Let's begin with the surface that the binder came to cover, a patch of short helices and neighboring loops on a luciferase-like domain-containing protein from Mycobacteriaceae. Every structure you will hear about was computed, and so was every effect on binding; none came from an experiment.

Here was the target: MSPELLRLSEQHITGSGETVLGPFAPAGGGQSYIDVARDLGASYFDIGDAWNAATPTQQLAANQHVLDIAISNRDTIRLSVPYYEIRPDTFTGAELRYIQEHGYRRIDDTTFVPQN

And here was the starting minibinder, 81 residues long: QNGDDDEDHNSLPAMRKALLRSVRYQLRKAGHGEAFREAAREAIEEAREFIKLAGLDGDPEEAREIIEEVKEVIAEEAAKQ

In silico complex, binder last:
Amino acid sequence: MSPELLRLSEQHITGSGETVLGPFAPAGGGQSYIDVARDLGASYFDIGDAWNAATPTQQLAANQHVLDIAISNRDTIRLSVPYYEIRPDTFTGAELRYIQEHGYRRIDDTTFVPQN
Amino acid sequence: QNGDDDEDHNSLPAMRKALLRSVRYQLRKAGHGEAFREAAREAIEEAREFIKLAGLDGDPEEAREIIEEVKEVIAEEAAKQ
Repeated sequence: MSPELLRLSEQHITGSGETVLGPFAPAGGGQSYIDVARDLGASYFDIGDAWNAATPTQQLAANQHVLDIAISNRDTIRLSVPYYEIRPDTFTGAELRYIQEHGYRRIDDTTFVPQN
Repeated sequence: QNGDDDEDHNSLPAMRKALLRSVRYQLRKAGHGEAFREAAREAIEEAREFIKLAGLDGDPEEAREIIEEVKEVIAEEAAKQ
């Protein structure tokens, strides 16, 4: 991943102890995960217009960089929609599997925390 | 394709199709000869990285299918040379 994509991926990491995941345009028409993150002062992934110039592999790598930082910081993971609205074959679904493989557990419909 | 496809198509099958479209574009942009061969090598490496990032390296049959699809795109574009 290029140094520019690394910088862009890191621009919304707040150090608050929380990171928000979820769909950008939820099917039910609710808030984007970005809006939820901003309301909470939480970290989130967004590289702006660079997303459209990135290949699918670059998109995944930039997003995983933010997720790896959240795991390293032991952030609480908030979902912008309940977990049962997230299909397993989506970006967010893959992220939920990834954090659970790294010791996170779900404590309610929208919250994952590191399991010690 | 335009519109709201992203909200319903952040699926692995949709991303796989997008990967193949990106590979085809890069091969066509590269043209002929050494530039094409380099783009083809890069396409295979990109597919391997995609497999890792998508969490598919624990499913060797699906990983193999993705690599074979990329090779098929390379062969199709090479035949147009």

A script chose the mutations, always applying them to the current lead, the best design so far. At first that was the starting sequence, which had no reliable position on the target.

The first design carried N10Y, in the binder's N-terminal loop, where no contacts could yet be assigned. Following N10Y, the binder was predicted to bind about as strongly as before. It still had no convincing pose, and the mutation was dropped.

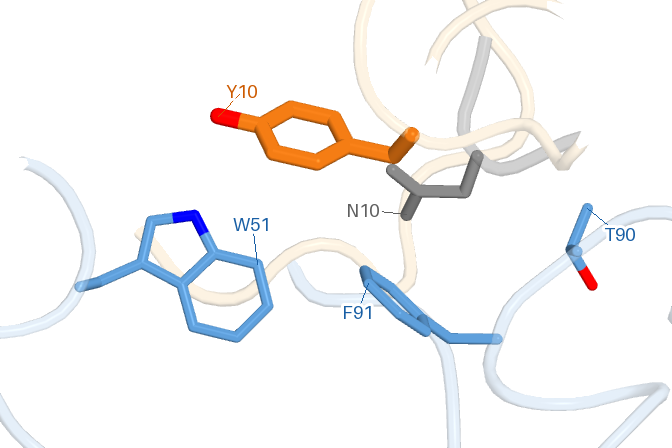
N10Y near target W51, T90 and F91, with the old side chain in gray, the new one in orange and target residues in blue. The close-ups each come from a single predicted structure, whose polar contacts are dashed; the text follows the consensus of the predictions, so the two can differ.

Again from the unplaced starting binder came Q1T, at the tip of the chain, and F50W, in helix 2. This form was predicted to grip the target far more tightly, and it became the current lead. A pose emerged, with W50 resting on target P56 and L60 and T1 grazing target F24. The larger ring plausibly covered that nonpolar patch better, though the two mutations arrived together.

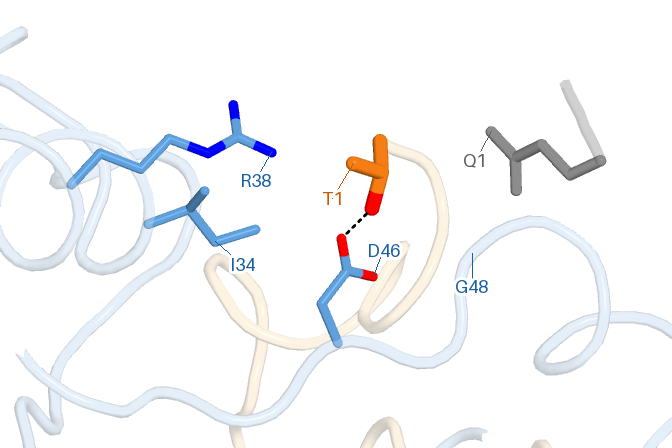
Q1T with target I34, R38, D46 and G48, the old binder overlaid on the new pose.

Next, T1N replaced the threonine that grazed target F24. The model indicated essentially unaltered binding. The pose shifted and N1 found no lasting partner, suggesting that the light touch had mattered little. Threonine stayed.

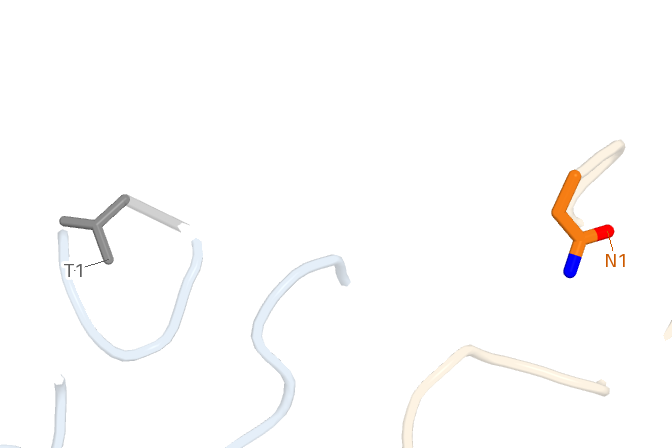
T1N, with no target residue close enough to draw.

Next door, N2Q lengthened an asparagine that brushed target G48, W51 and N52. The variant showed much poorer predicted binding and was discarded. Yet Q2 lay against target F45 and W51 and made hydrogen bonds involving target Y33, I47 and G48, while T1 settled on target F91. These added contacts did not explain the loss.

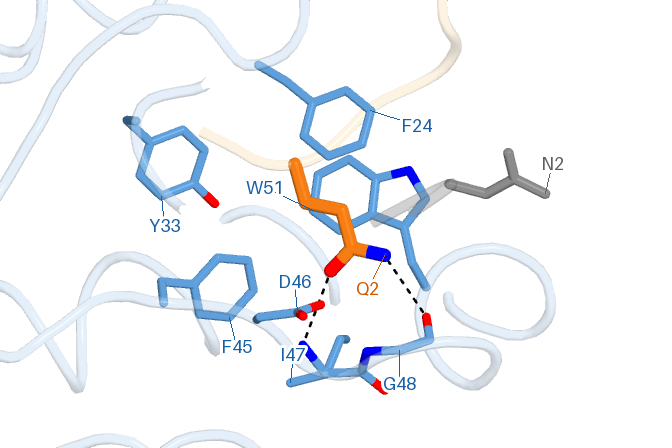
N2Q among target Y33, F45, I47, G48 and W51.

Then came E7L, at a loop position with no steady contact, and L19N, at a helix 1 leucine just reaching target P56 and T57. The modeling suggested that the pair greatly loosened binding. No reliable pose remained. Asparagine may have suited the helix or the nearby proline poorly, but the blame could not be divided.

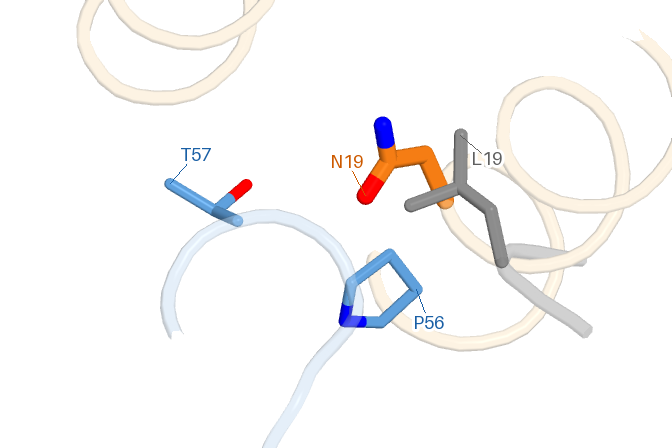
L19N beside target P56 and T57.

The following design combined E7D, E49R and L53E. E7 had no regular partner, while in helix 2, E49 leaned on target T57 and L53 on target L60, A61 and Q64. After these mutations, the binder was expected to bind far more weakly. Its placement became uncertain. Putting a charge against a largely nonpolar patch made L53E a reasonable suspect, although it was not tested alone.

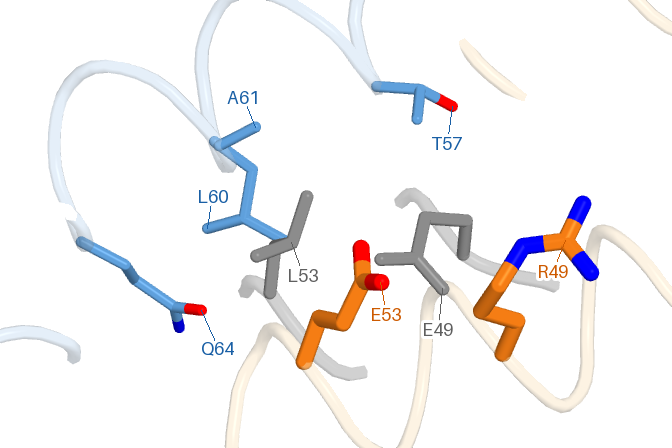
L53E and E49R with target T57, L60, A61 and Q64.

Back in the binder's loop, S11Y replaced a serine that skimmed target R87, D89 and T90. The S11Y form held the target far less tightly in the prediction. The model could no longer place it with confidence, perhaps because a bulky ring did not fit so close to the target's loop.

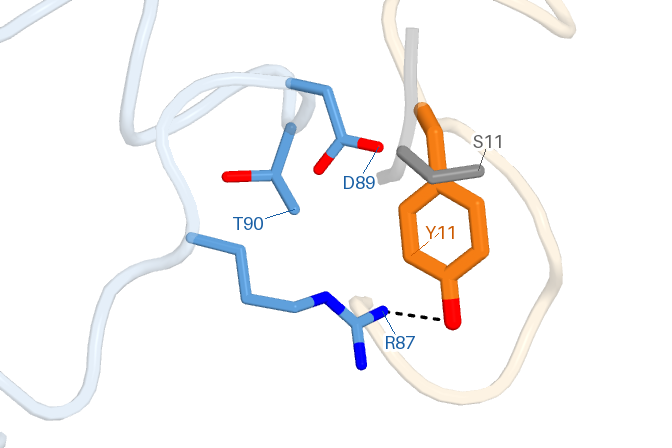
S11Y near target R87, D89 and T90.

L12V shortened a helix 1 leucine that nestled against target D89, T90 and F91 and shared a backbone hydrogen bond with that D89. The computed result was severely impaired binding. Notice that valine kept the hydrogen bond but lost the packing. The leucine's reach therefore seemed to matter, and it stayed.

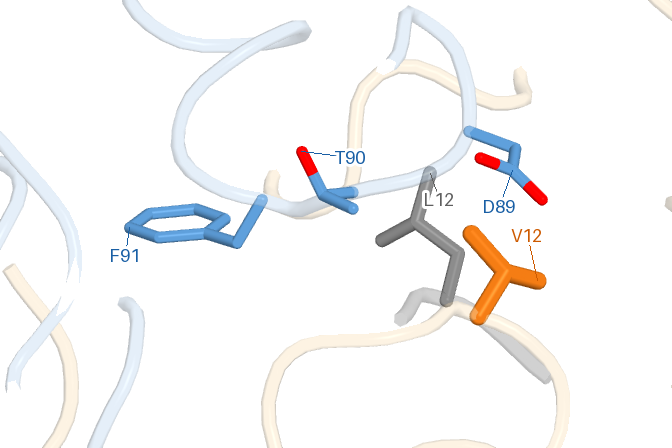
L12V with target D89, T90 and F91.

N10D put a charge on a loop asparagine that, in the current lead, bonded backbone to backbone with target F91 and also hydrogen-bonded to target T92. The variant showed better predicted binding and took over as the current lead. D10 kept both bonds, added one to the backbone of target T92, and packed against target T90 and T92. With two oxygens able to accept hydrogen bonds, aspartate probably suited both the threonine's hydroxyl and its backbone NH.

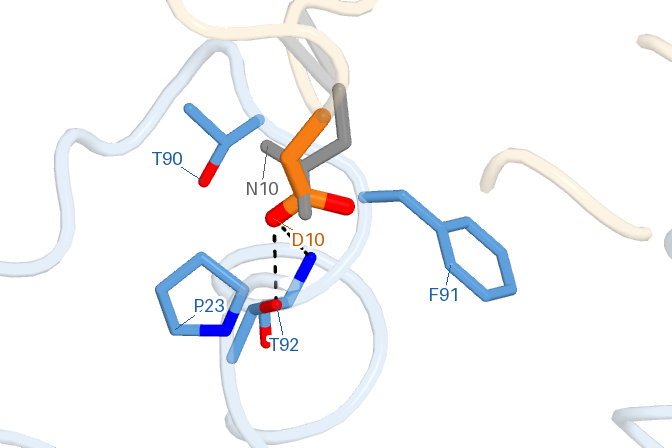
N10D with target P23, T90, F91 and T92.

D10E, L12I and L53R then altered three contact points: the aspartate at target T90 to T92, the leucine at target D89 to F91, and the leucine at target L60, A61 and Q64. The modeled complex suggested much looser binding than the current lead's. E10 exchanged target T90 and T92 for P23 and F24, and I12 no longer packed on target F91. R53 still lay on target L60 and A61 and hydrogen-bonded to Q64. The lost contacts at 10 and 12 were plausible causes, though none of the three was isolated.

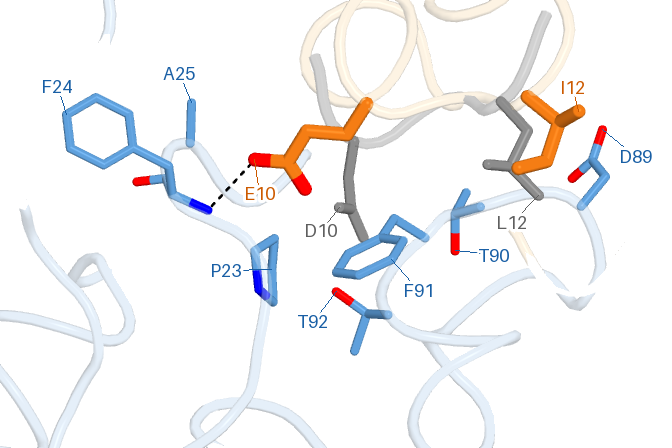
D10E and L12I with target P23, F24, D89, T90, F91 and T92.

E46H changed a helix 2 glutamate whose backbone hydrogen-bonded to target T57. With histidine there, the binder was predicted to bind far more weakly. The backbone bond survived, so the contacts offered no explanation. The ring may have fitted poorly, or the negative charge may have been missed.

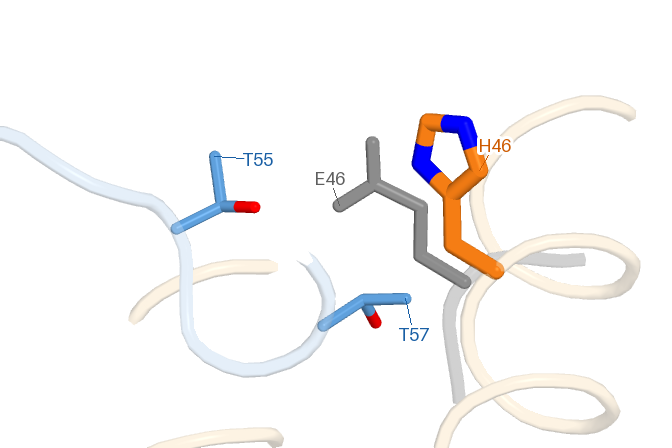
E46H beside target T55 and T57.

The next design brought together N2Q, A43Q and E46D. In the current lead, neither N2 nor A43 had a steady partner, and E46 had its backbone bond to target T57. This form was expected to grip the target more tightly, and all three mutations were carried forward. The binder's D46 added packing and a second hydrogen bond to target T57, while Q43 stayed clear. Q2 lay against target F24, D46 and W51, hydrogen-bonding to that aspartate and the backbone of target I47 and G48. T1 gained backbone bonds to target G22 and F24. Remember that N2Q alone had fared badly in an earlier background, so either its effect depended on context or its companions supplied the gain.

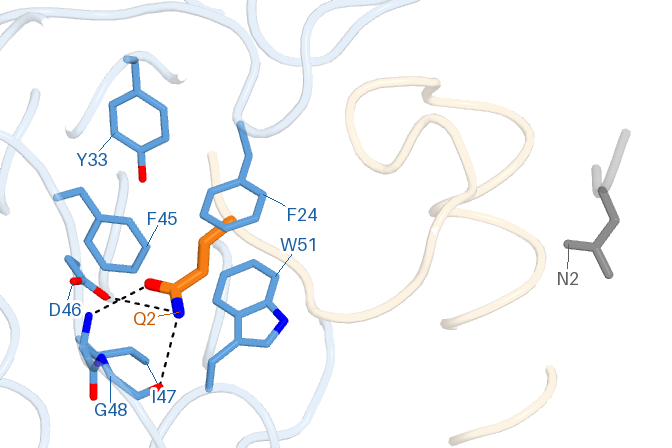
N2Q among target F24, D46, I47, G48 and W51.

T1Y and A18F introduced two aromatic rings. T1 had those backbone bonds and rested on target F91, while A18, in helix 1, grazed target P56. The model reported impaired binding. Y1 merely brushed target F24 and W51, Q2 lost its bond to target G48, and F18 gained nothing. Tyrosine may have unseated the tip of the chain, though A18F could also have contributed.

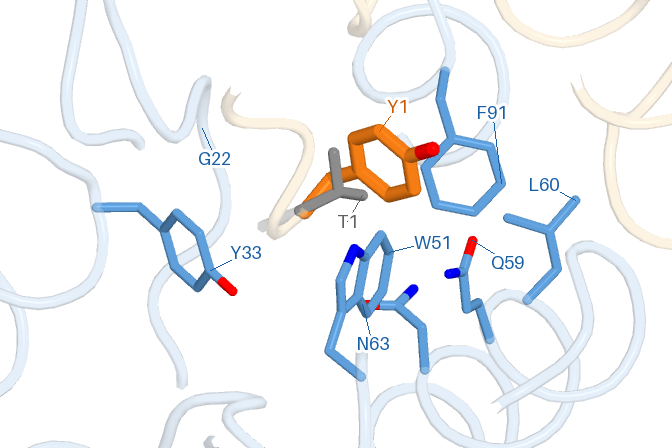
T1Y with target G22, W51, L60, N63 and F91.

In helix 2, D46E, E49M and A54G replaced two residues lying on target T57 and an alanine lightly touching target L60, F91 and A94. The variant showed far poorer predicted binding. It had no dependable pose. Earlier leads had accommodated glutamate at 46, so I would also suspect the other mutations, especially glycine, which tends to destabilize helices.

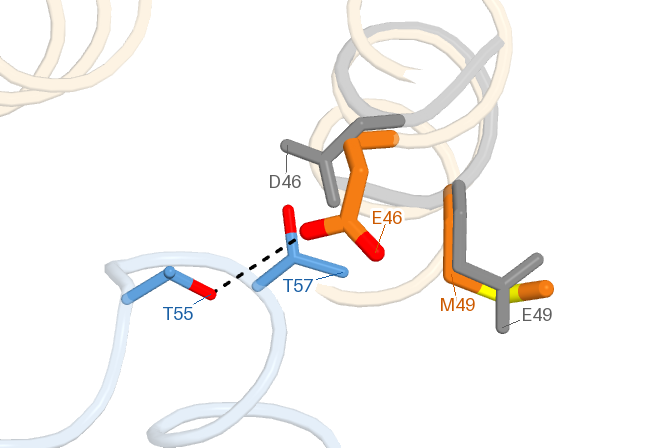
D46E and E49M beside target T55 and T57.

Q26E, L53K and G55P came next. Q26, in helix 1, skimmed target T55; L53 sat on target L60, A61 and Q64; and G55, in the loop after helix 2, skimmed target A94. The modeling suggested that together they loosened binding sharply. No trustworthy pose was found. Once again a charge had replaced L53, but a rigid proline might equally have distorted the turn.

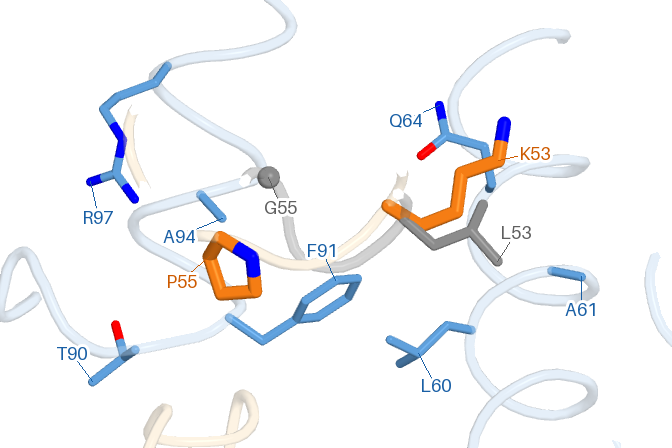
L53K and G55P near target L60, A61, Q64 and A94, the variant overlaid on the earlier pose.

Another design joined Q2N, D46S and G55N. These replaced the glutamine held among target F24, D46, I47, G48 and W51, the aspartate on target T57, and the glycine near target A94. Following these mutations, the binder was predicted to bind more weakly. T1 and N2 lost their hold, and S46 kept both hydrogen bonds but not the packing. New contacts from N55 to target A94 and from L19 to target P56 apparently did not make up the difference.

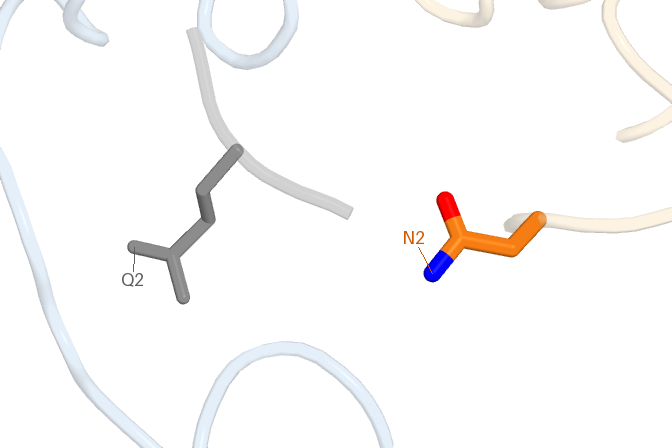
Q2N, with no target residue near enough to be shown.

Q2E and E49D changed that same glutamine and shortened the glutamate leaning on target T57. This form gripped the target about as tightly in the model, so the current lead stood. Yet E2 had no stable contact, T1 lost its backbone bonds and packing, and D49 only grazed target T57. The tip of the chain may have contributed less than its many contacts implied.

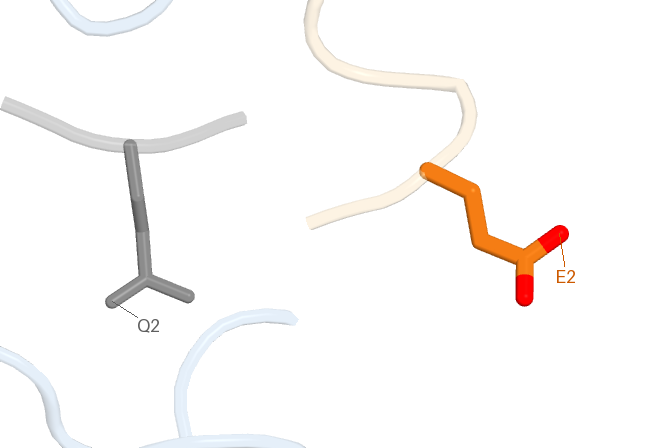
Q2E, with no target residue in drawing range.

D4P, D10G and E49L replaced a loop aspartate brushing target N52, the aspartate bound at target T90 to T92, and the glutamate on target T57. Computed binding was roughly unaltered, and the mutations were not kept. P4 brushed target W51, L49 packed on target T57, and G10 retained only the backbone bond to target F91. Also gone were the D8 salt bridge to target R87 and the backbone bonds from T1 to target F24 and from binder D46 to target T57. The contacts did not explain the tie, although proline or leucine may have compensated.

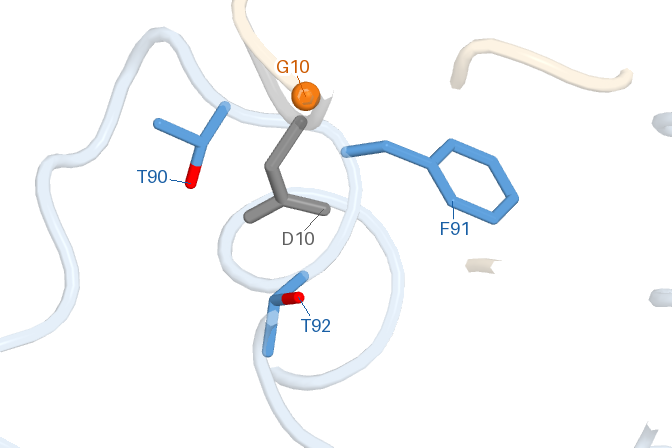
D10G with target T90, F91 and T92.

The best design, then, carried Q1T, N2Q, N10D, A43Q, E46D and F50W. It had a confidently modeled interface and was predicted to bind far better than the start.

Here was its sequence: TQGDDDEDHDSLPAMRKALLRSVRYQLRKAGHGEAFREAAREQIEDAREWIKLAGLDGDPEEAREIIEEVKEVIAEEAAKQ

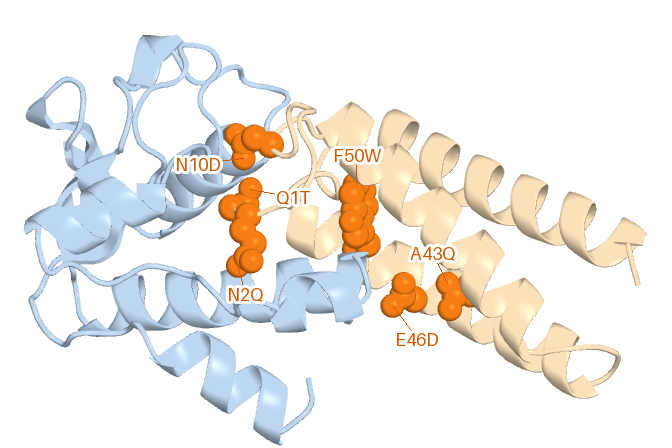
The final complex, with the target in pale blue, the binder in pale orange and the side chains that differ from the start as orange spheres.

So what did this target want? The predictions favored nonpolar side chains over target P56, L60, A61 and F91, supplied by the binder's L12, M15, W50 and L53, with S22 also resting on that proline. Leucine at 12 had the most direct support, since valine alone was very costly. Tryptophan at 50 arrived as part of a pair, and M15 and S22 were never varied.

Around that core, the predictions favored short polar residues: aspartate at 10 for target T92, serine at 11, and aspartate at binder position 46 for target T57. D8 paired with target R87, and T1 and Q2 engaged the loops around target F24 and G48, but these contacts, like those of the D10 side chain, could be lost in some combinations without a net penalty. Position 49 accepted glutamate, aspartate or leucine in the backgrounds tried.

Finally, the predictions argued against valine at 12, tyrosine at 11 and histidine at 46 and, with less certainty because other mutations came along, against a charge at 53 or a bulky ring at 1.